A helix crowded with glutamates is an awkward surface to bind. Its carboxylates are well hydrated, and a binder that covers them must make up for the water it displaces, with only a few hydrophobic side chains nearby to help. Such a helix, with a neighbouring strand and loops, forms the site on this target, an archaeal thioredoxin-like fold domain-containing protein.

The target sequence is: MRNKIKVFVKGCRTCEEVLEMLEIGKCSGCELIVLSEEEEIKKYNIKVFPTIIINDKIKIEGKPNFPLICSEELYRFLEKNYSIN

The starting binder is a nanobody of 124 residues: QVQLVESGGGLVQPGGSLRLSCAASGFTISNYRMAWFRQAPGKEREGVSWLRVKIGITTYVDSVKDRFTISRHNANNTVYLQMNMLKPEDTAIYYCAARDIALRRSYGDGFRYWGQGTQVTVSS

This is the structural model for those sequences.
């Protein structure tokens, strides 16, 4: 299954760390979309940087304290704990 | 000791092209993650493109995807940013940046080395 991973970044140190985590850890078939334009930030009501949105269903604000290595276990964990209500 | 020097900026019309160069000295780019950032007047500096030189992984901010291409020439220890279909909103000072990944895990620190920047102006 292919996931769409949006990451909203500014020029912050934490943003660069999380972007690199995603570059290395995402599944080969997944799409990484890096967003920094104000129009997209306002559209998604992003208040924290970085913010990761996956398939418009999962939202992770800030740097996670867990690995972002693609697996079914990761996505089950994210759906359970980081779903957009 | 470590130095990044950008060049190739200038004034172009909308739809035009420029190629930026970033010459590195004091280290070999092969073990580095290289990046281009830009800062427009009155705005925060933002990432534009990233390259993990050794394995060739490239990443682009969505607003420049398919218009900009990051590349390298290892023998010259240089990174490039080819900018096509330029728009007025691309007007900014462009900075080259580098992070050493050889002695650490793949991620963890931000970019430590920065160039002085080169001005790109897209205007009719």
């Amino acid at each position: 299954m292919r996931n769409k991973i949006k990451v909203f970044v500014k020029g912050c140190r934490t943003c660069e760390e999380v972007l690199e985590m995603l570059e290395i850890g995402k599944c080969s078939g997944c799409e990484l979309i890096v967003l920094s334009e104000e129009e997209e930030i306002k559209k998604y009501n992003i208040k924290v940087f970085p913010t990761i949105i996956i398939n418009d269903k999962i939202k992770i604000e800030g740097k996670p304290n867990f690995p972002l290595i693609c697996s079914e276990e990761l996505y089950r964990f994210l759906e359970k704990n980081y779903s957009i209500n | 000791q470590v130095q990044l020097v950008e060049s190739g900026g200038g004034l172009v019309q909308p739809g035009g092209s420029l190629r930026l160069s970033c010459a590195a000295s004091g280290f070999t780019i092969s073990n580095y993650r290289m990046a281009w950032f830009r800062q427009a007047p009155g705005k925060e500096r933002e990432g534009v493109s990233w390259l993990r030189v050794k394995i060739g992984i490239t990443t682009y901010v969505d607003s420049v995807k398919d218009r900009f291409t990051i590349s390298r020439h290892n023998a010259n220890n240089t990174v490039y940013l080819q900018m096509n279909m330029l728009k007025p909103e691309d007007t900014a000072i462009y900075y080259c940046a580098a992070r050493d990944i050889a002695l650490r895990r793949s991620y963890g620190d931000g970019f430590r080395y920065w160039g002085q920047g080169t001005q790109v102006t897209v205007s009719s």

All structures and outcomes are computed rather than measured, each effect reflecting how a prediction model rates one interface against another. Numbering is sequential along each chain and follows no antibody scheme. Each round makes substitutions in the parent sequence, meaning the best nanobody so far.

In the starting model, nanobody R33 in CDR1 forms salt bridges with target E16 and E23, while R52 in CDR2 and R99 in CDR3 pair with target E20. The nanobody framework lies along the strand and loop running from target I33 to E37.

The first round combines R33N with D109N in CDR3, and is expected to reduce affinity sharply. D109N removes a negative charge close to target E17, which looks helpful, but a short, neutral asparagine at 33 cannot replace the salt bridges to target E16 and E23. The variant has no reliable modelled pose, so this explanation is an inference from the parent's contacts.

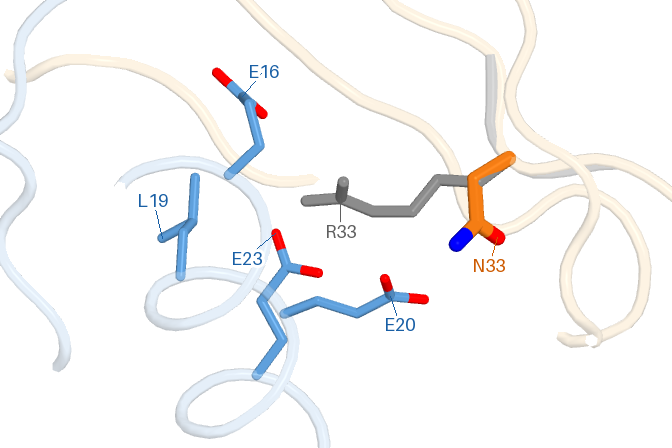
R33N is overlaid on the parent pose near target E16, E20 and E23, with the old side chain gray, the new one orange and target residues blue. Each close-up shows one of several predicted models, with close polar atoms joined by dashes; the text counts only contacts that most of the models share.

Pairing R33L with R99N also brings a large drop in expected affinity. Leucine could in principle preserve some packing against target E20, but neither replacement carries the charge through which these arginines engage target E16, E20 and E23. The model finds no convincing placement for the nanobody.

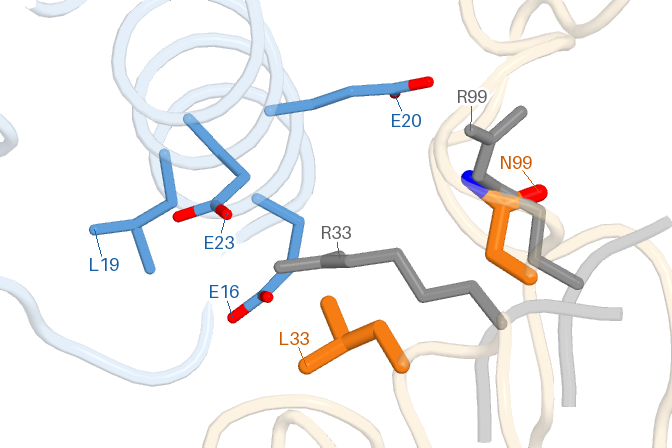
R33L and R99N are shown with target E16, L19, E20 and E23.

Next come R33S and, in CDR2, R52E and T59E, which together are expected to reduce affinity greatly. In the parent, both arginines form salt bridges and T59 hydrogen-bonds to target E23. The variant would point carboxylates at carboxylates, a plausible reason why it has no dependable pose.

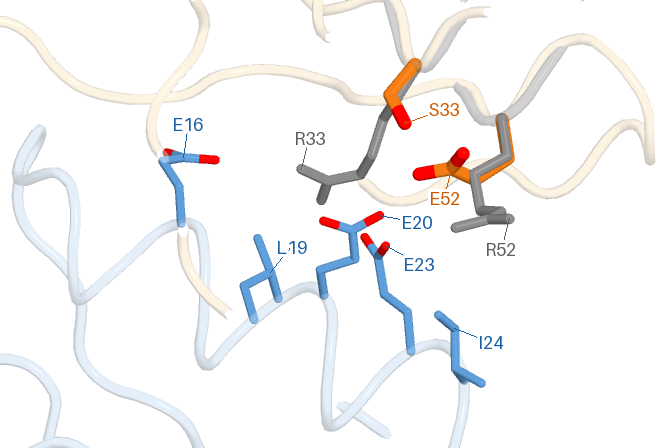
R33S and R52E are overlaid on the parent pose beside target E16, E20, E23 and I24.

With R33Y and the CDR3 substitutions D109I and F111D, predicted affinity again falls steeply. The repulsion between D109 and target E17 goes, but so do the R33 salt bridges and the phenyl ring resting on target E16. The new contacts cannot be read with confidence. Every round so far removes R33, which suggests that it matters, though none changes it alone.

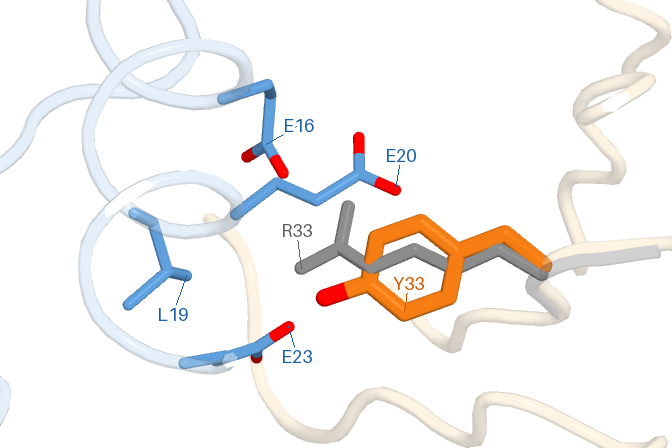
R33Y is overlaid on the parent pose among target E16, L19, E20 and E23.

The fifth round introduces I57M in CDR2 with R105Y and F111D in CDR3, and is expected to enhance affinity. Where I57 has no lasting contact, M57 lies against target E23, perhaps because its longer, flexible chain reaches the glutamate's methylene groups. Position 105 makes no steady contact before or after. D111 gives up the phenylalanine's packing on target E16, and nanobody R112 settles there instead, while R52 loses its salt bridge to target E20. No single substitution can be credited, and all three pass into the parent sequence.

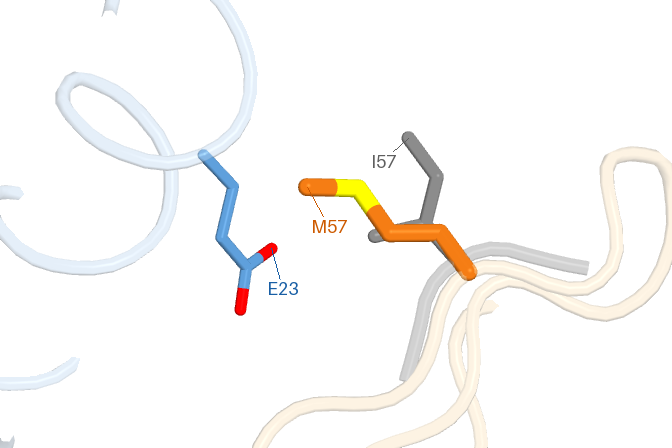
I57M is shown next to target E23.

On this new parent, the CDR3 set Y107F, G108D and R112Y is expected to reduce affinity severely. Beforehand, Y107 rests on target E17 and E20, G108 grazes target R13 and E17, and R112 covers target E16. Afterwards no trustworthy pose remains. An aspartate at 108 may be unwelcome so near target E17, but its effect cannot be separated from the others.

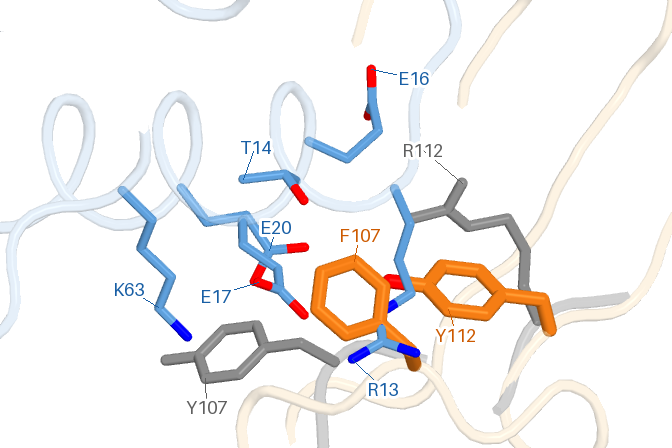
Y107F and R112Y are overlaid on the parent pose near target R13, E16, E17 and E20.

Combining R99G, Y107F and R112L gives much weaker predicted binding. Glycine removes the salt bridge from position 99 to target E20 and may loosen CDR3. The other substitutions alter side chains lying against target E16, E17 and E20, and the model is too uncertain to show what replaces those contacts.

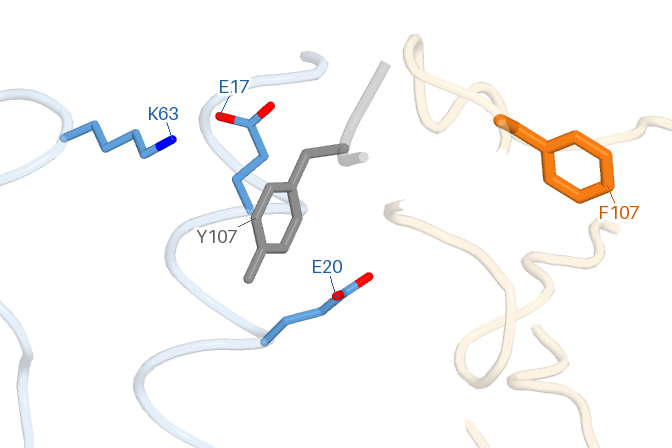
Y107F is overlaid on the parent pose with target E17, E20 and K63.

Round eight tries K54G in CDR2 with L103R and R112Y in CDR3, and a large loss of affinity is expected. Of the original residues, only R112 steadily touches the target, at E16. The variant has no reliable placement, and the contacts do not reveal whether the cause lies at 112 or in altered loop shapes.

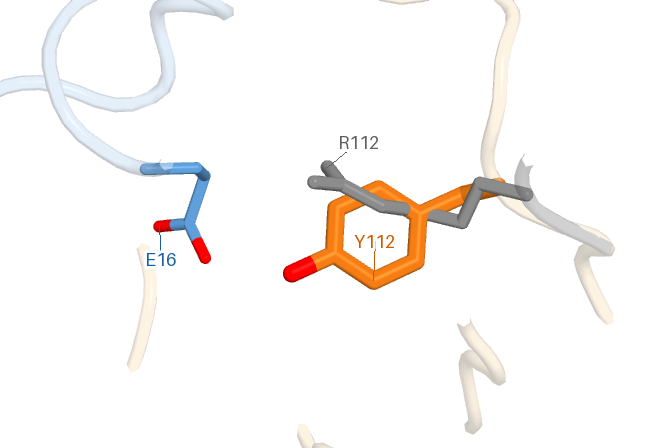
R112Y is overlaid on the parent pose beside target E16.

W50D in CDR2, together with Y107W and R112N, is expected to reduce affinity drastically. W50 hydrogen-bonds to target E16 while its ring packs against target E16 and L19. Aspartate offers neither the donor nor the broad surface, and adds a like charge. That is a likely reason why the pose becomes uncertain, although disturbed packing at 107 and 112 may contribute.

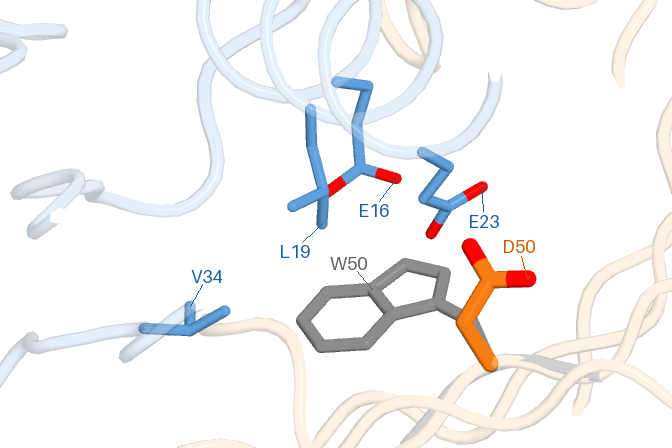
W50D is overlaid on the parent pose among target E16, L19, E23 and V34.

When R33E joins G108D and D109M, predicted affinity drops far below the parent's. In the current parent, R33 bridges target E16, E20 and E23, whereas positions 108 and 109 only brush the surface around target R13. No credible pose emerges, and charge reversal in the middle of the glutamate cluster is the simplest explanation.

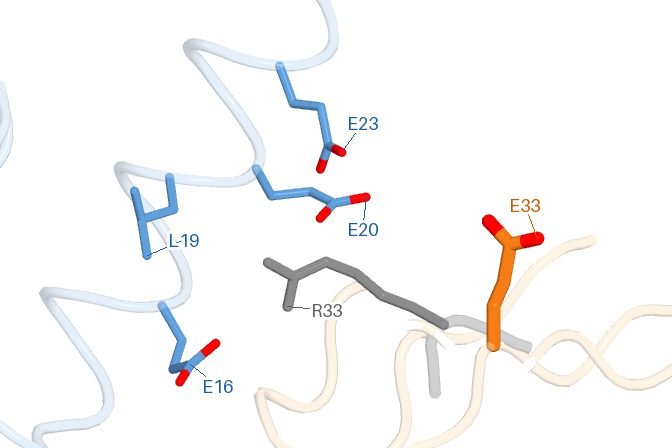
R33E is shown with target E16, L19, E20 and E23.

The eleventh round brings R52P, T59H and D109E, which are expected to reduce affinity substantially. Here the parent's R52 pairs with target E23 and leans on target I24, T59 hydrogen-bonds to the same glutamate, and D109 scarcely reaches target R13. Proline removes a charge and may distort CDR2, while histidine may not fit the threonine's place. The variant's own contacts are unresolved.

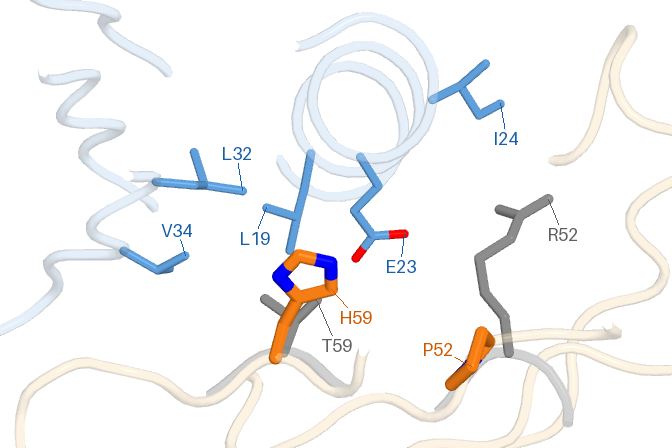
T59H and R52P are overlaid on the parent pose near target L19, E23, I24 and V34.

A steep fall in expected affinity follows R33L, Y107P and R112S. The set removes the R33 salt bridges along with large CDR3 side chains that cover target E16, E17 and E20. With less charge and less surface to offer the helix, the nanobody finds no well-defined position.

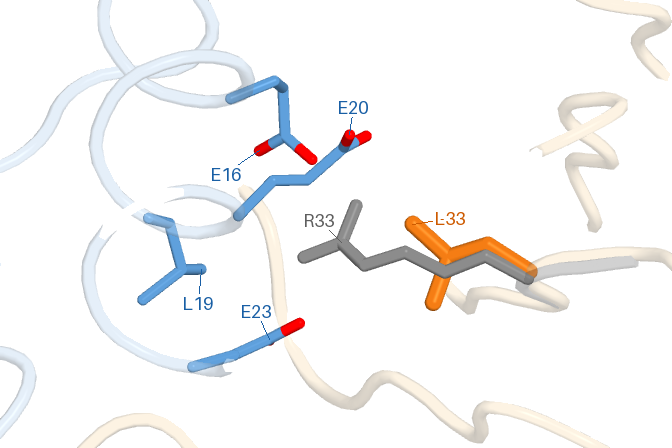
R33L is overlaid on the parent pose beside target E16, L19, E20 and E23.

I29V in CDR1, with A102P and R112Y in CDR3, is likewise expected to reduce affinity greatly. Neither I29 nor A102 has a steady contact, and R112 lies on target E16. Proline could reshape CDR3, but without a dependable pose the contacts leave the result unexplained. R112Y recurs in these poor variants, yet always in company, so its own effect is unknown.

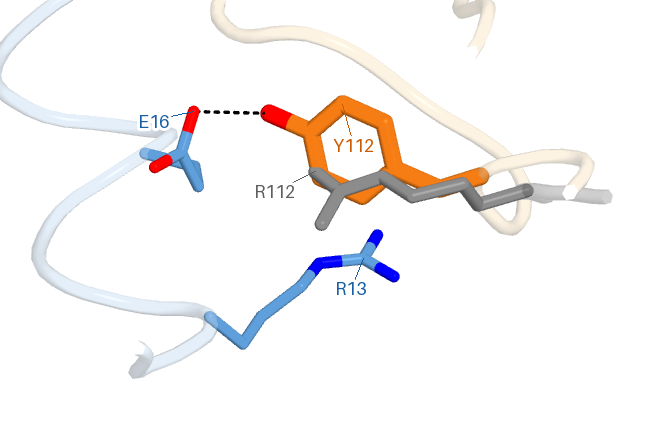
R112Y is shown with target R13 and E16.

Round fourteen adds I55D in CDR2 to the reversions M57I and Y105R, and predicted binding is much weaker. I57 only skims target E23, where methionine packs against it, and nanobody R112 loses contact with target E16. Positions 55 and 105 have no steady contact in either model. This fits a useful role for M57, though such modest changes hardly explain so large a loss.

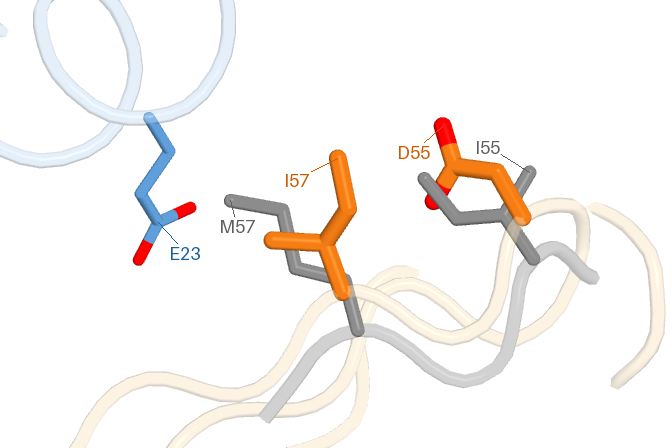
M57I and I55D are shown with target E23.

The next combination, I55E in CDR2 with I101T and Y107D in CDR3, is expected to enhance affinity. The new residues do little directly: E55 stays off the target, T101 grazes target E20, and D107 abandons the tyrosine's packing on target E17 and E20.

The gains appear elsewhere. Nanobody Y105 now lies against target R13 and hydrogen-bonds to the backbone of target E16, and R52 regains its salt bridge to target E20. Meanwhile R33 loses its bridge to that glutamate, and R112 leaves target E16. Removing one tyrosine may let CDR3 rearrange so that another reaches the helix, which shows why unchanged residues deserve inspection too. This variant becomes the parent sequence.

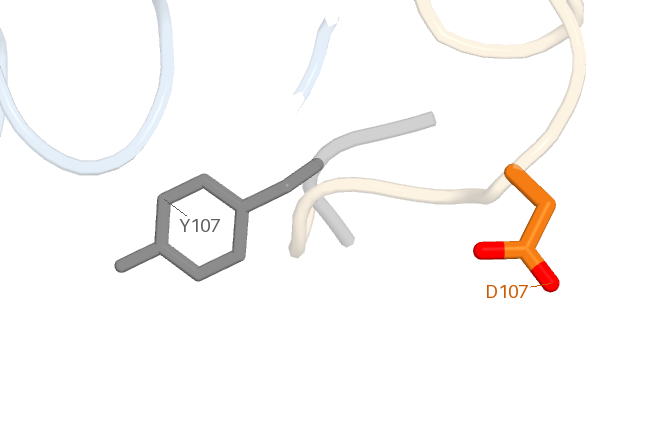
Y107D is shown with the previous nanobody laid onto the new pose and no target residue close enough to draw.

Restoring starting residues through M57I, Y105R and D107Y is expected to reduce affinity. I57 still packs against target E23, and Y107 returns to target E17, E20 and M21. However, R105 keeps none of the contacts of Y105, which spans target R13, E16, E17 and E20 and hydrogen-bonds to the helix. Nanobody D111 also loses a salt bridge to target R13, although R112 escapes repulsion from that residue. The helix seems better served by a tyrosine at 105 than at 107.

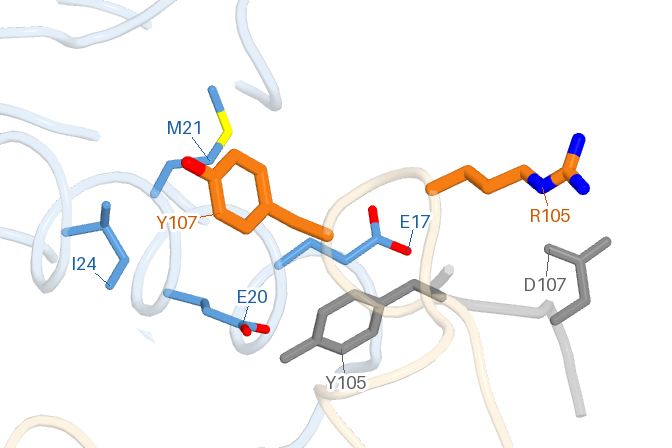
Y105R and D107Y are shown near target E17, E20, M21 and I24, with the parent laid onto the new pose.

For Y105R, D109R and D111G, the prediction is a large reduction in affinity. D109 has little contact to lose, but the tyrosine's packing and hydrogen bonds go, as does the salt bridge from D111 to target R13. No reliable pose remains. Extra positive charge apparently cannot replace well-placed contacts, even against an acidic target.

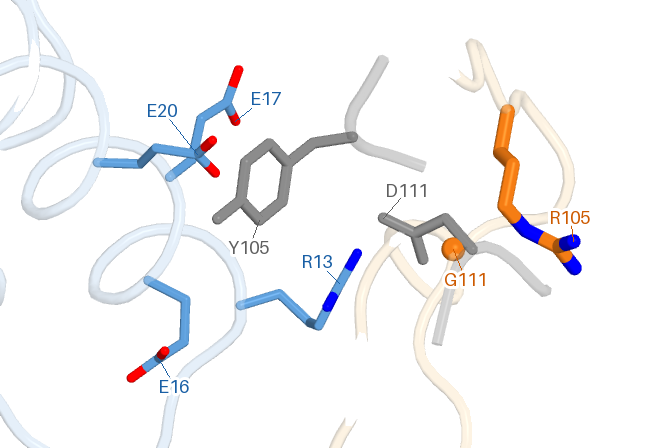
Y105R and D111G are overlaid on the parent pose with target R13, E16, E17 and E20.

T59S, R99K and Y105K together are expected to reduce affinity sharply. Serine could in principle retain the hydrogen bond to target E23, and K99 the salt bridge to target E20, but the pose is too uncertain to tell. The least conservative change is at 105, where lysine lacks the flat ring and hydroxyl that seem to suit the helix.

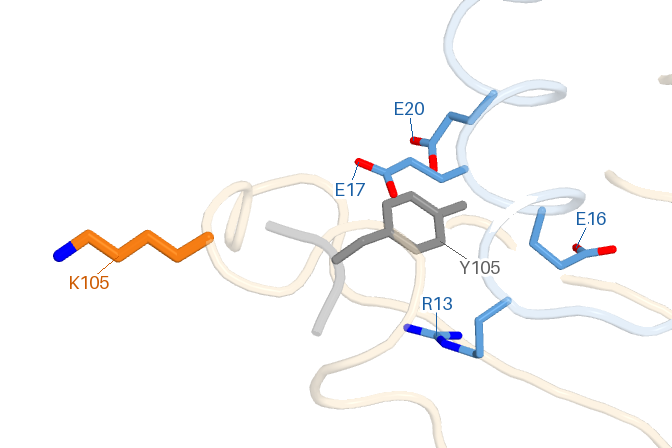
Y105K is overlaid on the parent pose beside target R13, E16, E17 and E20.

Round nineteen pairs G108S with R112Y and is expected to enhance affinity. In the parent, R112 presses against target R13, putting positive charges together. Y112 instead packs against target E16 and hydrogen-bonds to it, while S108 loses the glycine's faint contact with target R13. Elsewhere, R33 recovers its bridge to target E20 and D111 gains packing on target R13, although Y105 no longer packs on target E20. Relief of repulsion plausibly contributes, but neither substitution is isolated. The earlier poor variants with R112Y have a different parent and different companions, so context appears to matter. Both substitutions are kept.

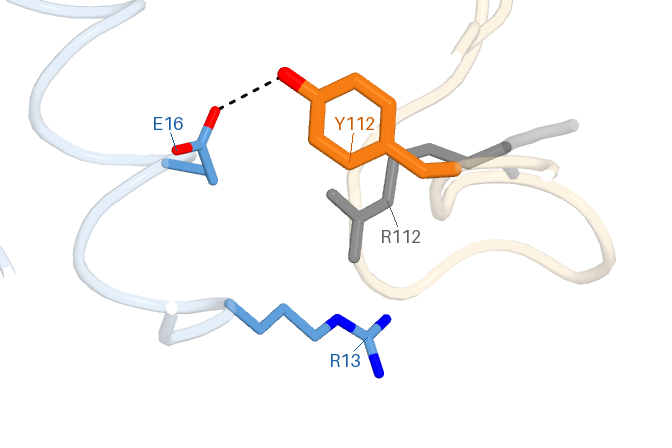
R112Y is shown beside target R13 and E16.

This is the best design overall, with predicted affinity far above that of the start. It carries I55E, I57M, I101T, R105Y, Y107D, G108S, F111D and R112Y, and its interface is modelled with confidence.

The final sequence is: QVQLVESGGGLVQPGGSLRLSCAASGFTISNYRMAWFRQAPGKEREGVSWLRVKEGMTTYVDSVKDRFTISRHNANNTVYLQMNMLKPEDTAIYYCAARDTALRYSDSDGDYYWGQGTQVTVSS

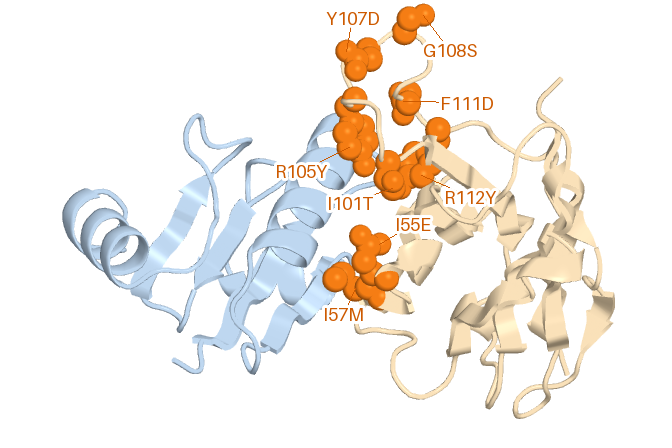
The whole final complex is shown with the target pale blue, the nanobody pale orange and the side chains that differ from the start as orange spheres.

Against this target, the predictions favor arginines at nanobody positions 33, 52 and 99, aimed into the cluster of target E16, E20 and E23. Around them they favor aromatic side chains that both pack and hydrogen-bond, namely W50, Y105 and Y112. Flexible M57 and the hydroxyl of T59 attend to target E23, while acidic D111 complements target R13. The nanobody framework adds contacts that no round tests: F37 on target E16, R45 against the backbone of target G11, and E46, V61, D62 and S63 along target I33 to E37.

The predictions disfavor removing the central arginines, placing acids at 33, 50, 52 or 59, and trading Y105 for a basic residue, with the caution that every substitution is judged in combination. Placement of charge appears to count for more than its total, since the final nanobody is more acidic than the starting one, yet its new carboxylates either stay off the target or meet its arginine.